A nanobody against a Streptomyces AraC family regulator

The starting design is a nanobody (VHH) modelled on a largely helical surface of an AraC family transcriptional regulator from Streptomyces. The target sequence may represent just one domain of that protein.

Target: RAGRQVGLSDRQFAAVRELIDARLSEPLSLEDLASAAGLGVSQFARRFKARVGCPPHRYLVRVRVEQAARLLRAGSMPIAQVAAACGFSHQEHLSRVVRAHFGTTPAALRREG

Starting nanobody: QVQLVESGGGLVQPGGSLRLSCAASGFTFGIYAMGWFRQDPGKEREFVAALSWYSGYTAYADSVKGRFTISRDNAKNTLYLQMNNPKPEDTAVYYCAREGSFGNIRRRKAYGYWGQGTQVTVSS

Here is the predicted structure of the unmutated complex.
Amino acid sequence: RAGRQVGLSDRQFAAVRELIDARLSEPLSLEDLASAAGLGVSQFARRFKARVGCPPHRYLVRVRVEQAARLLRAGSMPIAQVAAACGFSHQEHLSRVVRAHFGTTPAALRREG
Amino acid sequence: QVQLVESGGGLVQPGGSLRLSCAASGFTFGIYAMGWFRQDPGKEREFVAALSWYSGYTAYADSVKGRFTISRDNAKNTLYLQMNNPKPEDTAVYYCAREGSFGNIRRRKAYGYWGQGTQVTVSS
């Protein structure tokens, strides 16, 4: 069983998720996330992937796009403002990620919400 | 170990209704996107509906919009597909699926865990 990793504990994952939620609109480095779990970067990345099934940066993007979808469905905030609130560099970036994840557009998410 | 068990399939008349259930275990329910797919013999599994975990966004194939509803009950670890006004074209084996890799929730490729399927037959 060499090479298999025990995933993050429930407490470690919860700490990472709390950090992501608290600083969603801000840059978050792998070092920031690893520190929240009390781990070095290499061990964090391995244990995170073992628990979640993907690298930490992909998960972060997923949380950001899901929150953007909540904001789009809940109200009329301009799409550029939604992008900023969720940590996307600009509206085009949010739109690409929305298409990649949901298979639709920000306008369609708003209408279907 | 991830397990998905579909139930609720069977014979239904056009214009009736049927509710499919998918009992889920072996993972934290409610943080993964989940979906329903269906398959005719000799064809690939076709997207029917998906539910995203945080936003609650629901996506449907055009052929079922307005007739089918995907939902979940996190307390029971169960995903549902309510099939109203089914048509003979909806006859298929229906599969519950859970996201395996974070990708396009409308695409089979994003789903890494599958149930065994439940047959739905809509009489003509």
């Amino acid at each position: 069983r060499a090479g298999r990793q025990v995933g993050l504990s429930d407490r470690q994952f919860a700490a990472v998720r709390e950090l992501i939620d608290a600083r969603l609109s801000e840059p978050l480095s792998l070092e920031d996330l690893a520190s929240a779990a009390g781990l070095g970067v290499s061990q964090f990345a391995r244990r995170f992937k073992a628990r979640v099934g993907c690298p930490p940066h992909r998960y972060l993007v997923r949380v950001r796009v899901e929150q953007a979808a909540r904001l789009l469905r809940a109200g009329s905030m301009p799409i550029a403002q939604v992008a900023a609130a969720c940590g996307f560099s600009h509206q085009e970036h949010l739109s690409r990620v929305v298409r990649a994840h949901f298979g639709t557009t920000p306008a369609a998410l708003r209408r279907e919400g | 170990q991830v397990q998905l068990v579909e139930s609720g399939g069977g014979l239904v008349q056009p214009g009736g209704s049927l509710r499919l259930s998918c009992a889920a275990s072996g993972f934290t329910f409610g943080i993964y996107a989940m979906g329903w797919f269906r398959q005719d013999p000799g064809k690939e599994r076709e997207f029917v509906a998906a539910l995203s975990w945080y936003s609650g966004y629901t996506a449907y194939a055009d052929s079922v919009k307005g007739r089918f509803t995907i939902s979940r009950d996190n307390a029971k670890n169960t995903l549902y597909l309510q099939m109203n006004n089914p048509k003979p074209e909806d006859t298929a084996v229906y599969y519950c699926a859970r996201e395996g890799s974070f990708g396009n929730i409308r695409r089979r490729k994003a789903y890494g865990y599958w149930g065994q399927g439940t047959q739905v037959t809509v009489s003509s």

Residues are numbered sequentially along each chain, without an antibody numbering scheme. All structures and binding effects described here are computed, and none is measured.

The nanobody sits on the target through its CDR2 and CDR3 loops. CDR2 lies along the target's Arg62, Glu66, Arg70 and Arg73. In CDR3, Glu99 forms a salt bridge with target Arg62, Phe102 rests among target Val52, Cys54, Arg58, Tyr59 and Arg62, and residues 103 to 106 hydrogen-bond along the target's Ala100 to Phe102. Both chains have a Phe102, so watch which is meant. Every mutation is in the nanobody and is made on the current lead, the best design so far.

The first variant combines p.Tyr54Ser and p.Tyr57Val in CDR2 with p.Gly103Glu in CDR3. Tyr54 lies against target Glu66 and Arg70, Tyr57 reaches target Arg73, Phe102, Leu109 and Glu112, and Gly103 makes a backbone hydrogen bond to target His101. The change is predicted to help binding, and the variant becomes the current lead. Ser54 and Glu103 make backbone hydrogen bonds to target Glu66 and Arg62, respectively, while Val57 keeps the nonpolar contacts with target Phe102 and Leu109. Nanobody Tyr32 also gains a bond to the target's Val52 backbone. Smaller CDR2 side chains may let the loops settle closer, but no single mutation can take the credit.

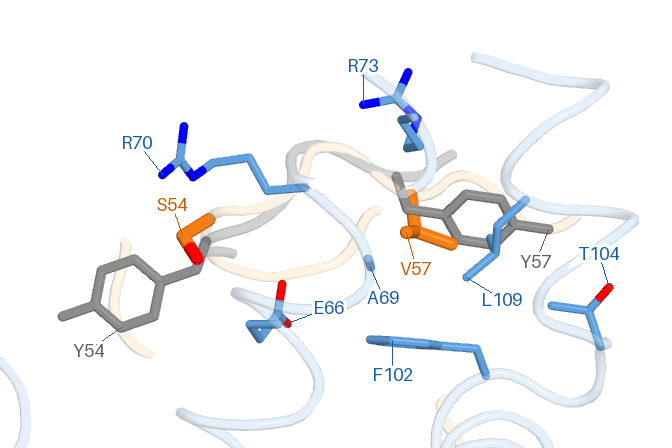
p.Tyr57Val and p.Tyr54Ser near target Glu66, Arg70, Phe102 and Leu109, with old side chains gray, new ones orange and target residues blue. In every panel, a dashed line is a polar contact in that particular model; the text counts only contacts that most of the models share.

Next, p.Phe102Leu replaces the CDR3 ring lodged between target Val52, Cys54, Arg58, Tyr59 and Arg62. The variant is predicted to underperform the current lead by a wide margin. Leucine keeps most of these neighbours but misses Val52, and the hydrogen bonds from nanobody Tyr32 and Glu103 disappear. Hydrophobicity alone seems insufficient without the ring's reach and flat shape.

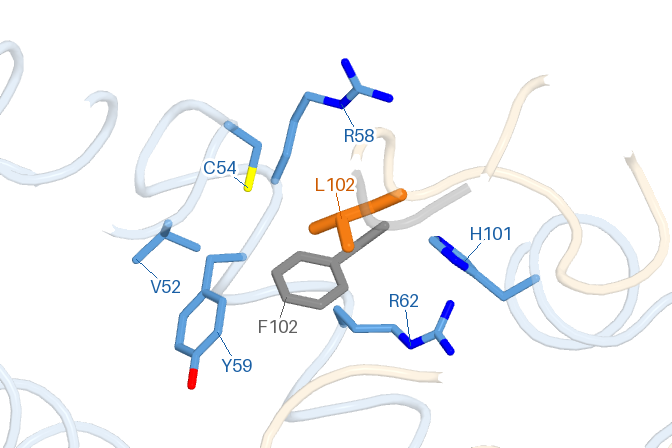
p.Phe102Leu among target Val52, Cys54, Arg58, Tyr59 and Arg62.

In CDR1, p.Ala33Gly removes a methyl group from a residue that only grazes target Arg62. If tested, it should come out far behind the current lead. Glycine grazes the same arginine, so the contacts do not explain the drop. Extra backbone flexibility is one possibility.

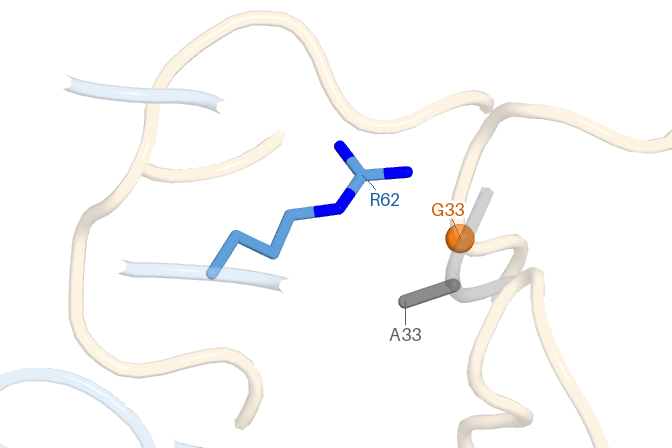
p.Ala33Gly beside target Arg62.

With p.Phe102His, a smaller, polar ring replaces the one that spans target Val52 to Tyr59 and Arg62. The variant is modelled as a severely compromised binder. It has no reliable docked position, which suggests that this pocket needs a nonpolar surface as well as a flat one.

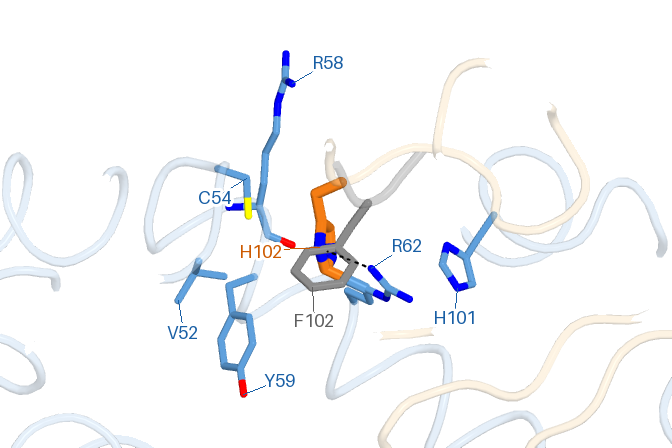
p.Phe102His with target Val52, Cys54, Arg58, Tyr59 and Arg62.

The pair p.Ile31Ala and p.Ser54Gly trims CDR1's contact with target Phe13 and the CDR2 residue whose backbone bonds to target Glu66. Together they are a large predicted setback. Gly54 keeps its bond, but Ala31 loses steady contact, and nanobody Trp53 gives up its packing on target Tyr59 and its backbone bond to Glu66. Lost hydrophobic contact, a looser CDR2 or both could be responsible.

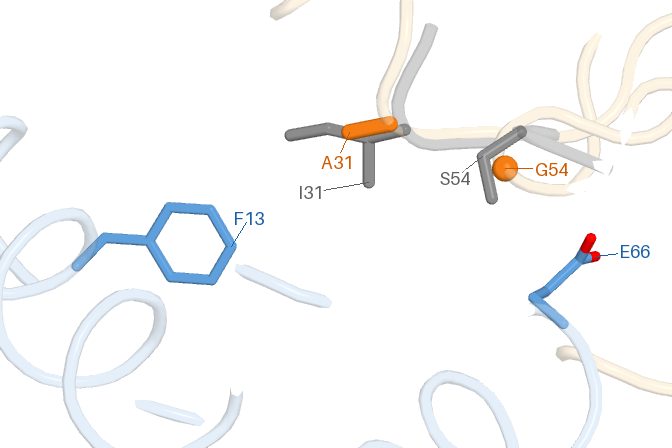
p.Ser54Gly and p.Ile31Ala with target Glu66 and Phe13.

In CDR3, p.Ile105Gln alters a residue that pairs backbone to backbone with target His101 and leans on target Phe102. The change is predicted to hurt binding badly. No dependable pose emerges. Glutamine could make the same backbone bond, so the branched, nonpolar side chain probably helps hold this segment in place.

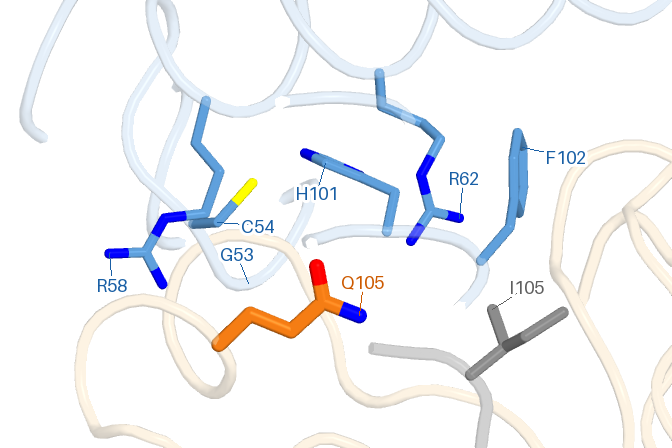
p.Ile105Gln laid onto the earlier design's pose, near target Arg62, His101 and Phe102.

Another variant joins p.Ser52Leu with p.Phe102Tyr. Ser52, in CDR2, hydrogen-bonds to target Glu66 and touches target Phe102, while the nanobody's Phe102 fills the pocket by target Tyr59. This binder is expected to fall well short of the current lead. Leu52 touches the same residues but cannot make the side-chain bond, Tyr102 loses target Arg58, and Trp53 leaves target Tyr59 and Arg62 as Ile31 moves onto them. Either enlarged side chain might force this rearrangement.

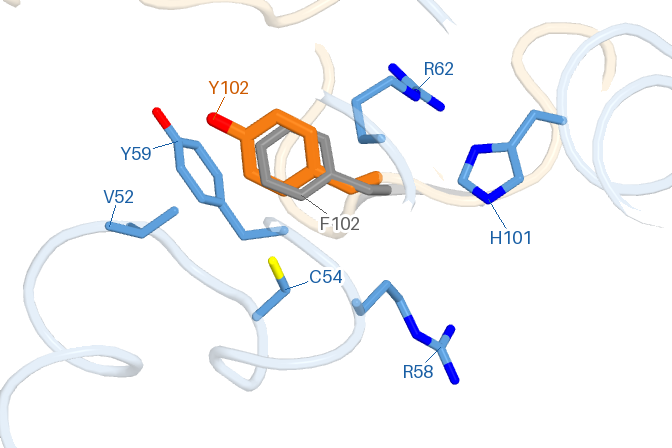
p.Phe102Tyr among target Val52, Cys54, Arg58, Tyr59 and Arg62.

The mutation p.Phe102Glu puts a negative charge where the ring meets target Val52, Cys54, Tyr59, Arg58 and Arg62. It should finish far behind the current lead, according to the prediction. The complex has no convincing pose. Nearby arginines do not necessarily call for an acid, since here they probably serve as walls for the ring to pack against.

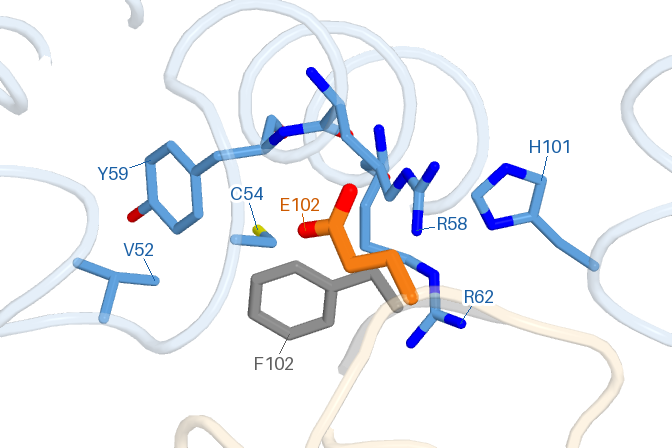
p.Phe102Glu laid onto the earlier design's pose, among target Val52, Cys54, Arg58, Tyr59 and Arg62.

Combining p.Ala33Gly with p.Phe102Tyr changes both the light touch on target Arg62 and the ring in the adjoining pocket. The result behaves as a much poorer binder in the computation. Its placement is uncertain. Since p.Ala33Gly is already costly alone, this says little about tyrosine except that it offers no rescue.

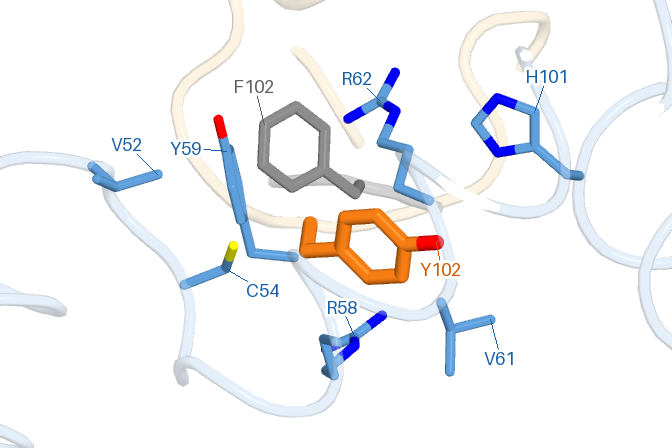
p.Phe102Tyr with target Val52, Cys54, Arg58, Tyr59 and Arg62.

In CDR3, p.Phe102Val shrinks the pocket residue, and p.Arg106Gln neutralizes one that now only brushes target Phe102 and Gly103. The pair is a major setback for predicted binding. No trustworthy pose remains. Valine reaches even less far than leucine, a plausible cause, although the arginine's share is unknown.

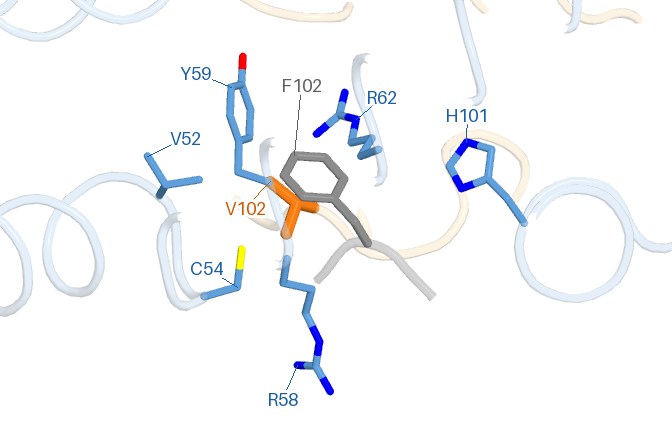
p.Phe102Val with target Val52, Cys54, Arg58, Tyr59 and Arg62.

Next come p.Tyr32Phe, p.Glu103Gly and p.Arg106Glu. Tyr32 bonds to the target's Val52 backbone, Glu103 makes a backbone bond to target Arg62, and Arg106 skims target Phe102 and Gly103. The changes are predicted to hurt binding greatly. The variant cannot be placed with confidence, and a lost hydroxyl, a more flexible loop and a reversed charge are all possible causes.

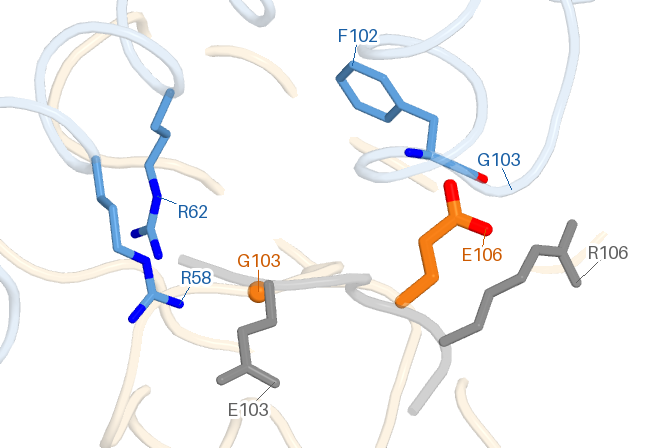
p.Glu103Gly and p.Arg106Glu with target Arg58, Arg62, Phe102 and Gly103.

On its own, p.Tyr32Phe removes just the CDR1 hydroxyl that bonds to the target's Val52 backbone. The binder is predicted to underperform the current lead, though less severely than the triple mutant. Phe32 hardly reaches Val52, which suggests that the hydrogen bond is this residue's useful contribution.

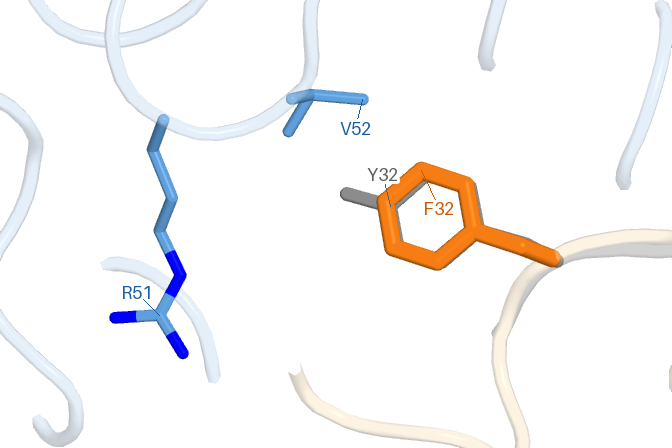
p.Tyr32Phe beside target Arg51 and Val52.

The next variant carries p.Ser55Trp, p.Glu99Trp and p.Ile105Lys. Ser55 sits against target Glu66, Ala69 and Arg70 and bonds to Glu66 and Arg73, Glu99 pairs with target Arg62, and Ile105 lies along target His101 and Phe102. This combination is expected to land far behind the current lead. It yields no credible pose. Crowding at 55, the missing salt bridge and a charge at nonpolar 105 could each contribute.

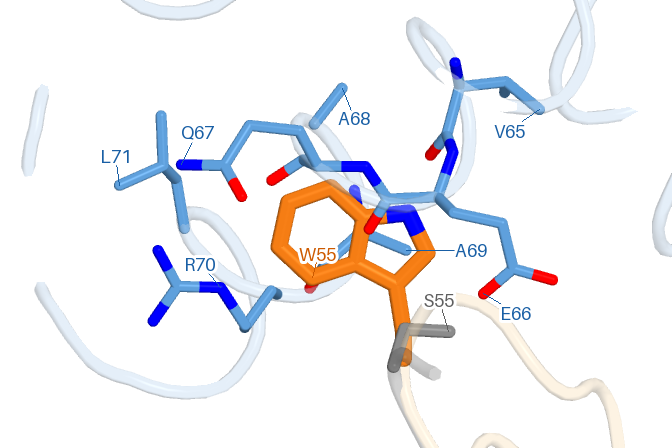
p.Ser55Trp laid onto the earlier design's pose, near target Glu66, Ala69 and Arg70.

Subtler mutations follow in p.Ser52Asp, p.Ser101Thr and p.Ile105Leu. Ser52 bonds to target Glu66, Ser101 has no lasting target contact, and Ile105 rests on target Phe102. The variant is modelled as a heavily compromised binder. Again the pose is unresolved. Asp52 would plausibly repel Glu66, but the effects cannot be separated.

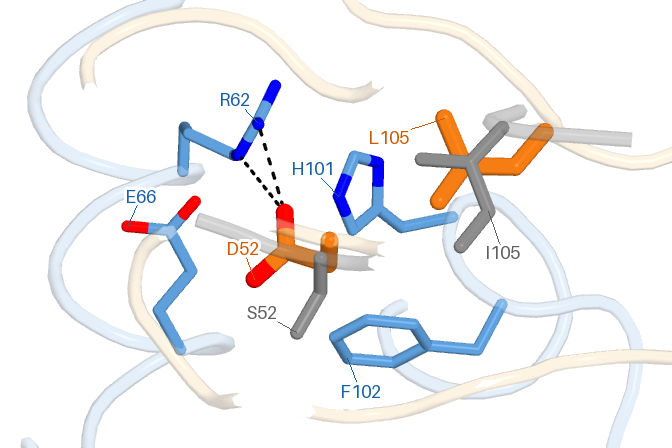
p.Ser52Asp and p.Ile105Leu with target Arg62, Glu66, His101 and Phe102.

In CDR3, p.Asn104Ile replaces a residue whose backbone pairs with that of target Ala100. It is a large setback for predicted binding. Isoleucine packs against target Ala100 and His101, but the pairing is gone, as are backbone bonds from nanobody Trp53 and Glu103. Asparagine may support a loop shape that isoleucine disfavors.

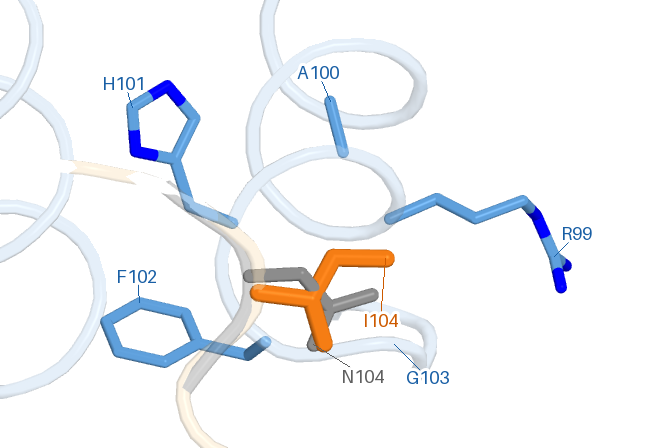
p.Asn104Ile beside target Arg99, Ala100 and His101.

The mutation p.Val57Leu lengthens the CDR2 side chain resting on target Phe102 and Leu109. The change is predicted to hurt binding. Leucine keeps both partners, but nanobody Ser52 loses target Phe102 and Ser54 loses its backbone bond to target Glu66. The longer side chain may nudge the loop out of position.

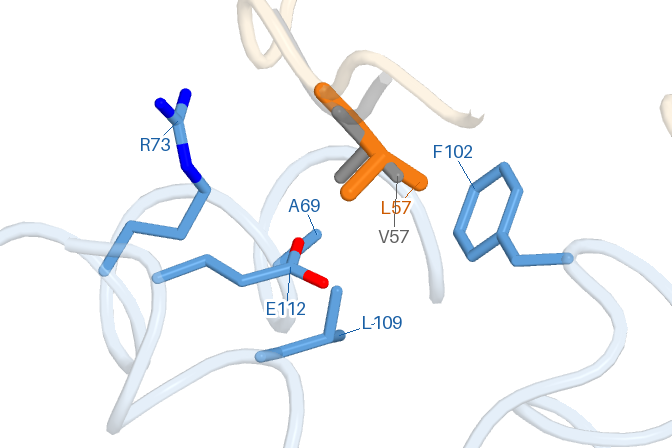
p.Val57Leu near target Arg73, Phe102 and Leu109.

Another variant combines p.Gly56Ser, p.Asn104Arg and p.Arg106Met. Gly56, in CDR2, scarcely meets target Arg73, Asn104 pairs with target Ala100, and Arg106 brushes target Phe102 and Gly103. The binder is predicted to perform far below the current lead. Ser56 gains target Ala69, Arg70 and Arg73, while Ser55 lets go of target Glu66. Met106 makes only slight contact, and Arg104 shifts to target Gly103. As with Ile104, the backbone pairing is lost, making position 104 a suspect, though an unproven one.

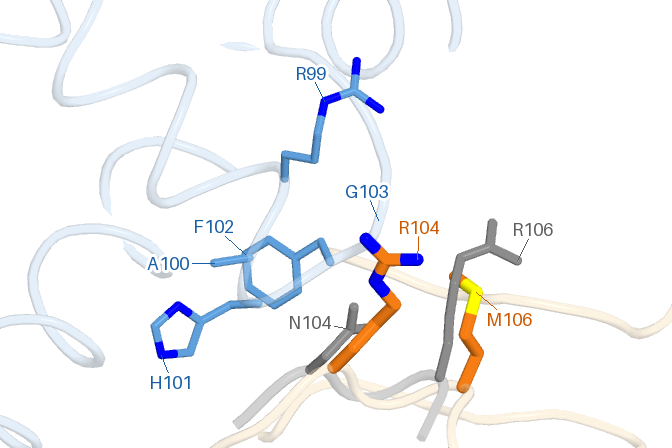
p.Asn104Arg and p.Arg106Met along target Ala100, His101, Phe102 and Gly103.

With p.Gly56Phe, a large ring replaces the glycine that just reaches target Arg73. If tested, it should come out ahead, and it becomes the current lead. Phe56 packs against target Ala69, Arg70 and Arg73. Ser55 again releases target Glu66, but covering the alanine and the arginines' hydrocarbon stems apparently outweighs that loss.

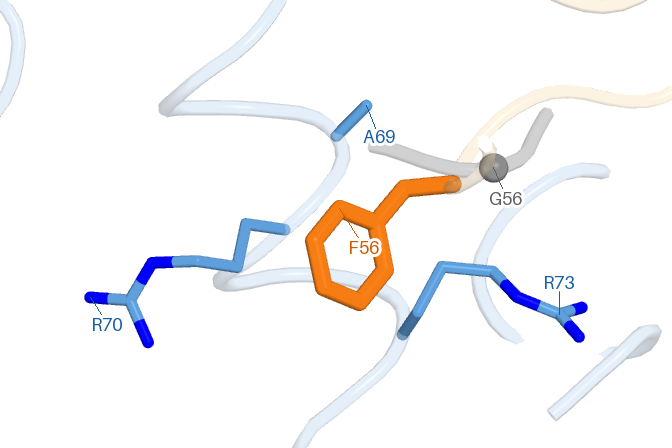
p.Gly56Phe with target Ala69, Arg70 and Arg73.

On this new lead, p.Trp53Phe is paired with p.Ala110Thr. Trp53, in CDR2, lies across target Tyr59, Arg62, Val63 and Glu66, while Ala110, in CDR3, makes no steady contact. The variant is modelled as an improved binder, and both mutations are kept. Phe53 gives up Tyr59 but retains the rest, and Thr110 stays clear of the target. Ser54 now packs on target Glu66, and nanobody Phe56 and Phe102 gain backbone bonds to target Arg73 and Arg62, respectively. The smaller ring may allow closer seating, although an indirect effect of Thr110 cannot be excluded.

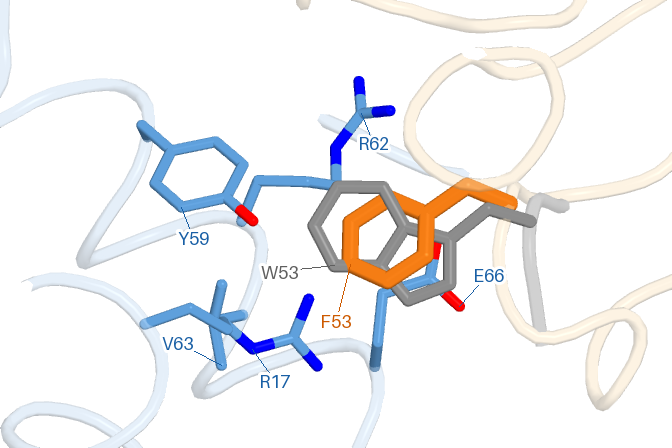
p.Trp53Phe with target Tyr59, Arg62, Val63 and Glu66.

That variant is the best overall, with a confidently modelled interface and much better predicted binding than the start. It carries p.Trp53Phe, p.Tyr54Ser, p.Gly56Phe, p.Tyr57Val, p.Gly103Glu and p.Ala110Thr.

Final nanobody: QVQLVESGGGLVQPGGSLRLSCAASGFTFGIYAMGWFRQDPGKEREFVAALSFSSFVTAYADSVKGRFTISRDNAKNTLYLQMNNPKPEDTAVYYCAREGSFENIRRRKTYGYWGQGTQVTVSS

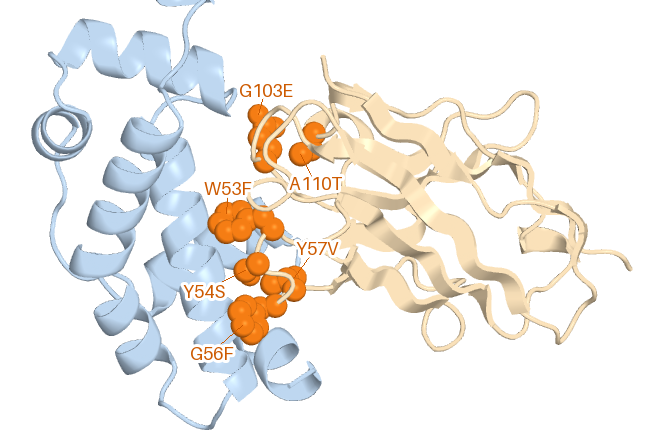
The final complex, with the target pale blue, the nanobody pale orange and side chains that differ from the start shown as orange spheres.

Against this target, the predictions favor phenylalanine at nanobody position 102, in the pocket formed by target Val52, Cys54, Arg58, Tyr59 and Arg62. Smaller, polar or acidic replacements fare badly, and tyrosine appears only in unsuccessful combinations. The rest of CDR3 does best with Asn104 and nonpolar Ile105 pairing along the target's Ala100 and His101, and with Glu99 and Glu103 engaging target Arg62.

In CDR2, the predictions favor rings at 53 and 56, over target Val63 and Ala69 and the neighbouring arginines, small hydrogen-bonding serines at 52 and 54 beside target Glu66, and a compact valine at 57 on target Phe102 and Leu109. In CDR1, they favor Tyr32 with its hydroxyl, alanine over glycine at 33 and, less certainly, Ile31 on target Phe13. Avoid adding hydrophobic bulk where it costs backbone hydrogen bonds, as at 57 and 104. The clearest predicted gain from a single mutation comes from covering target surface that a glycine leaves bare.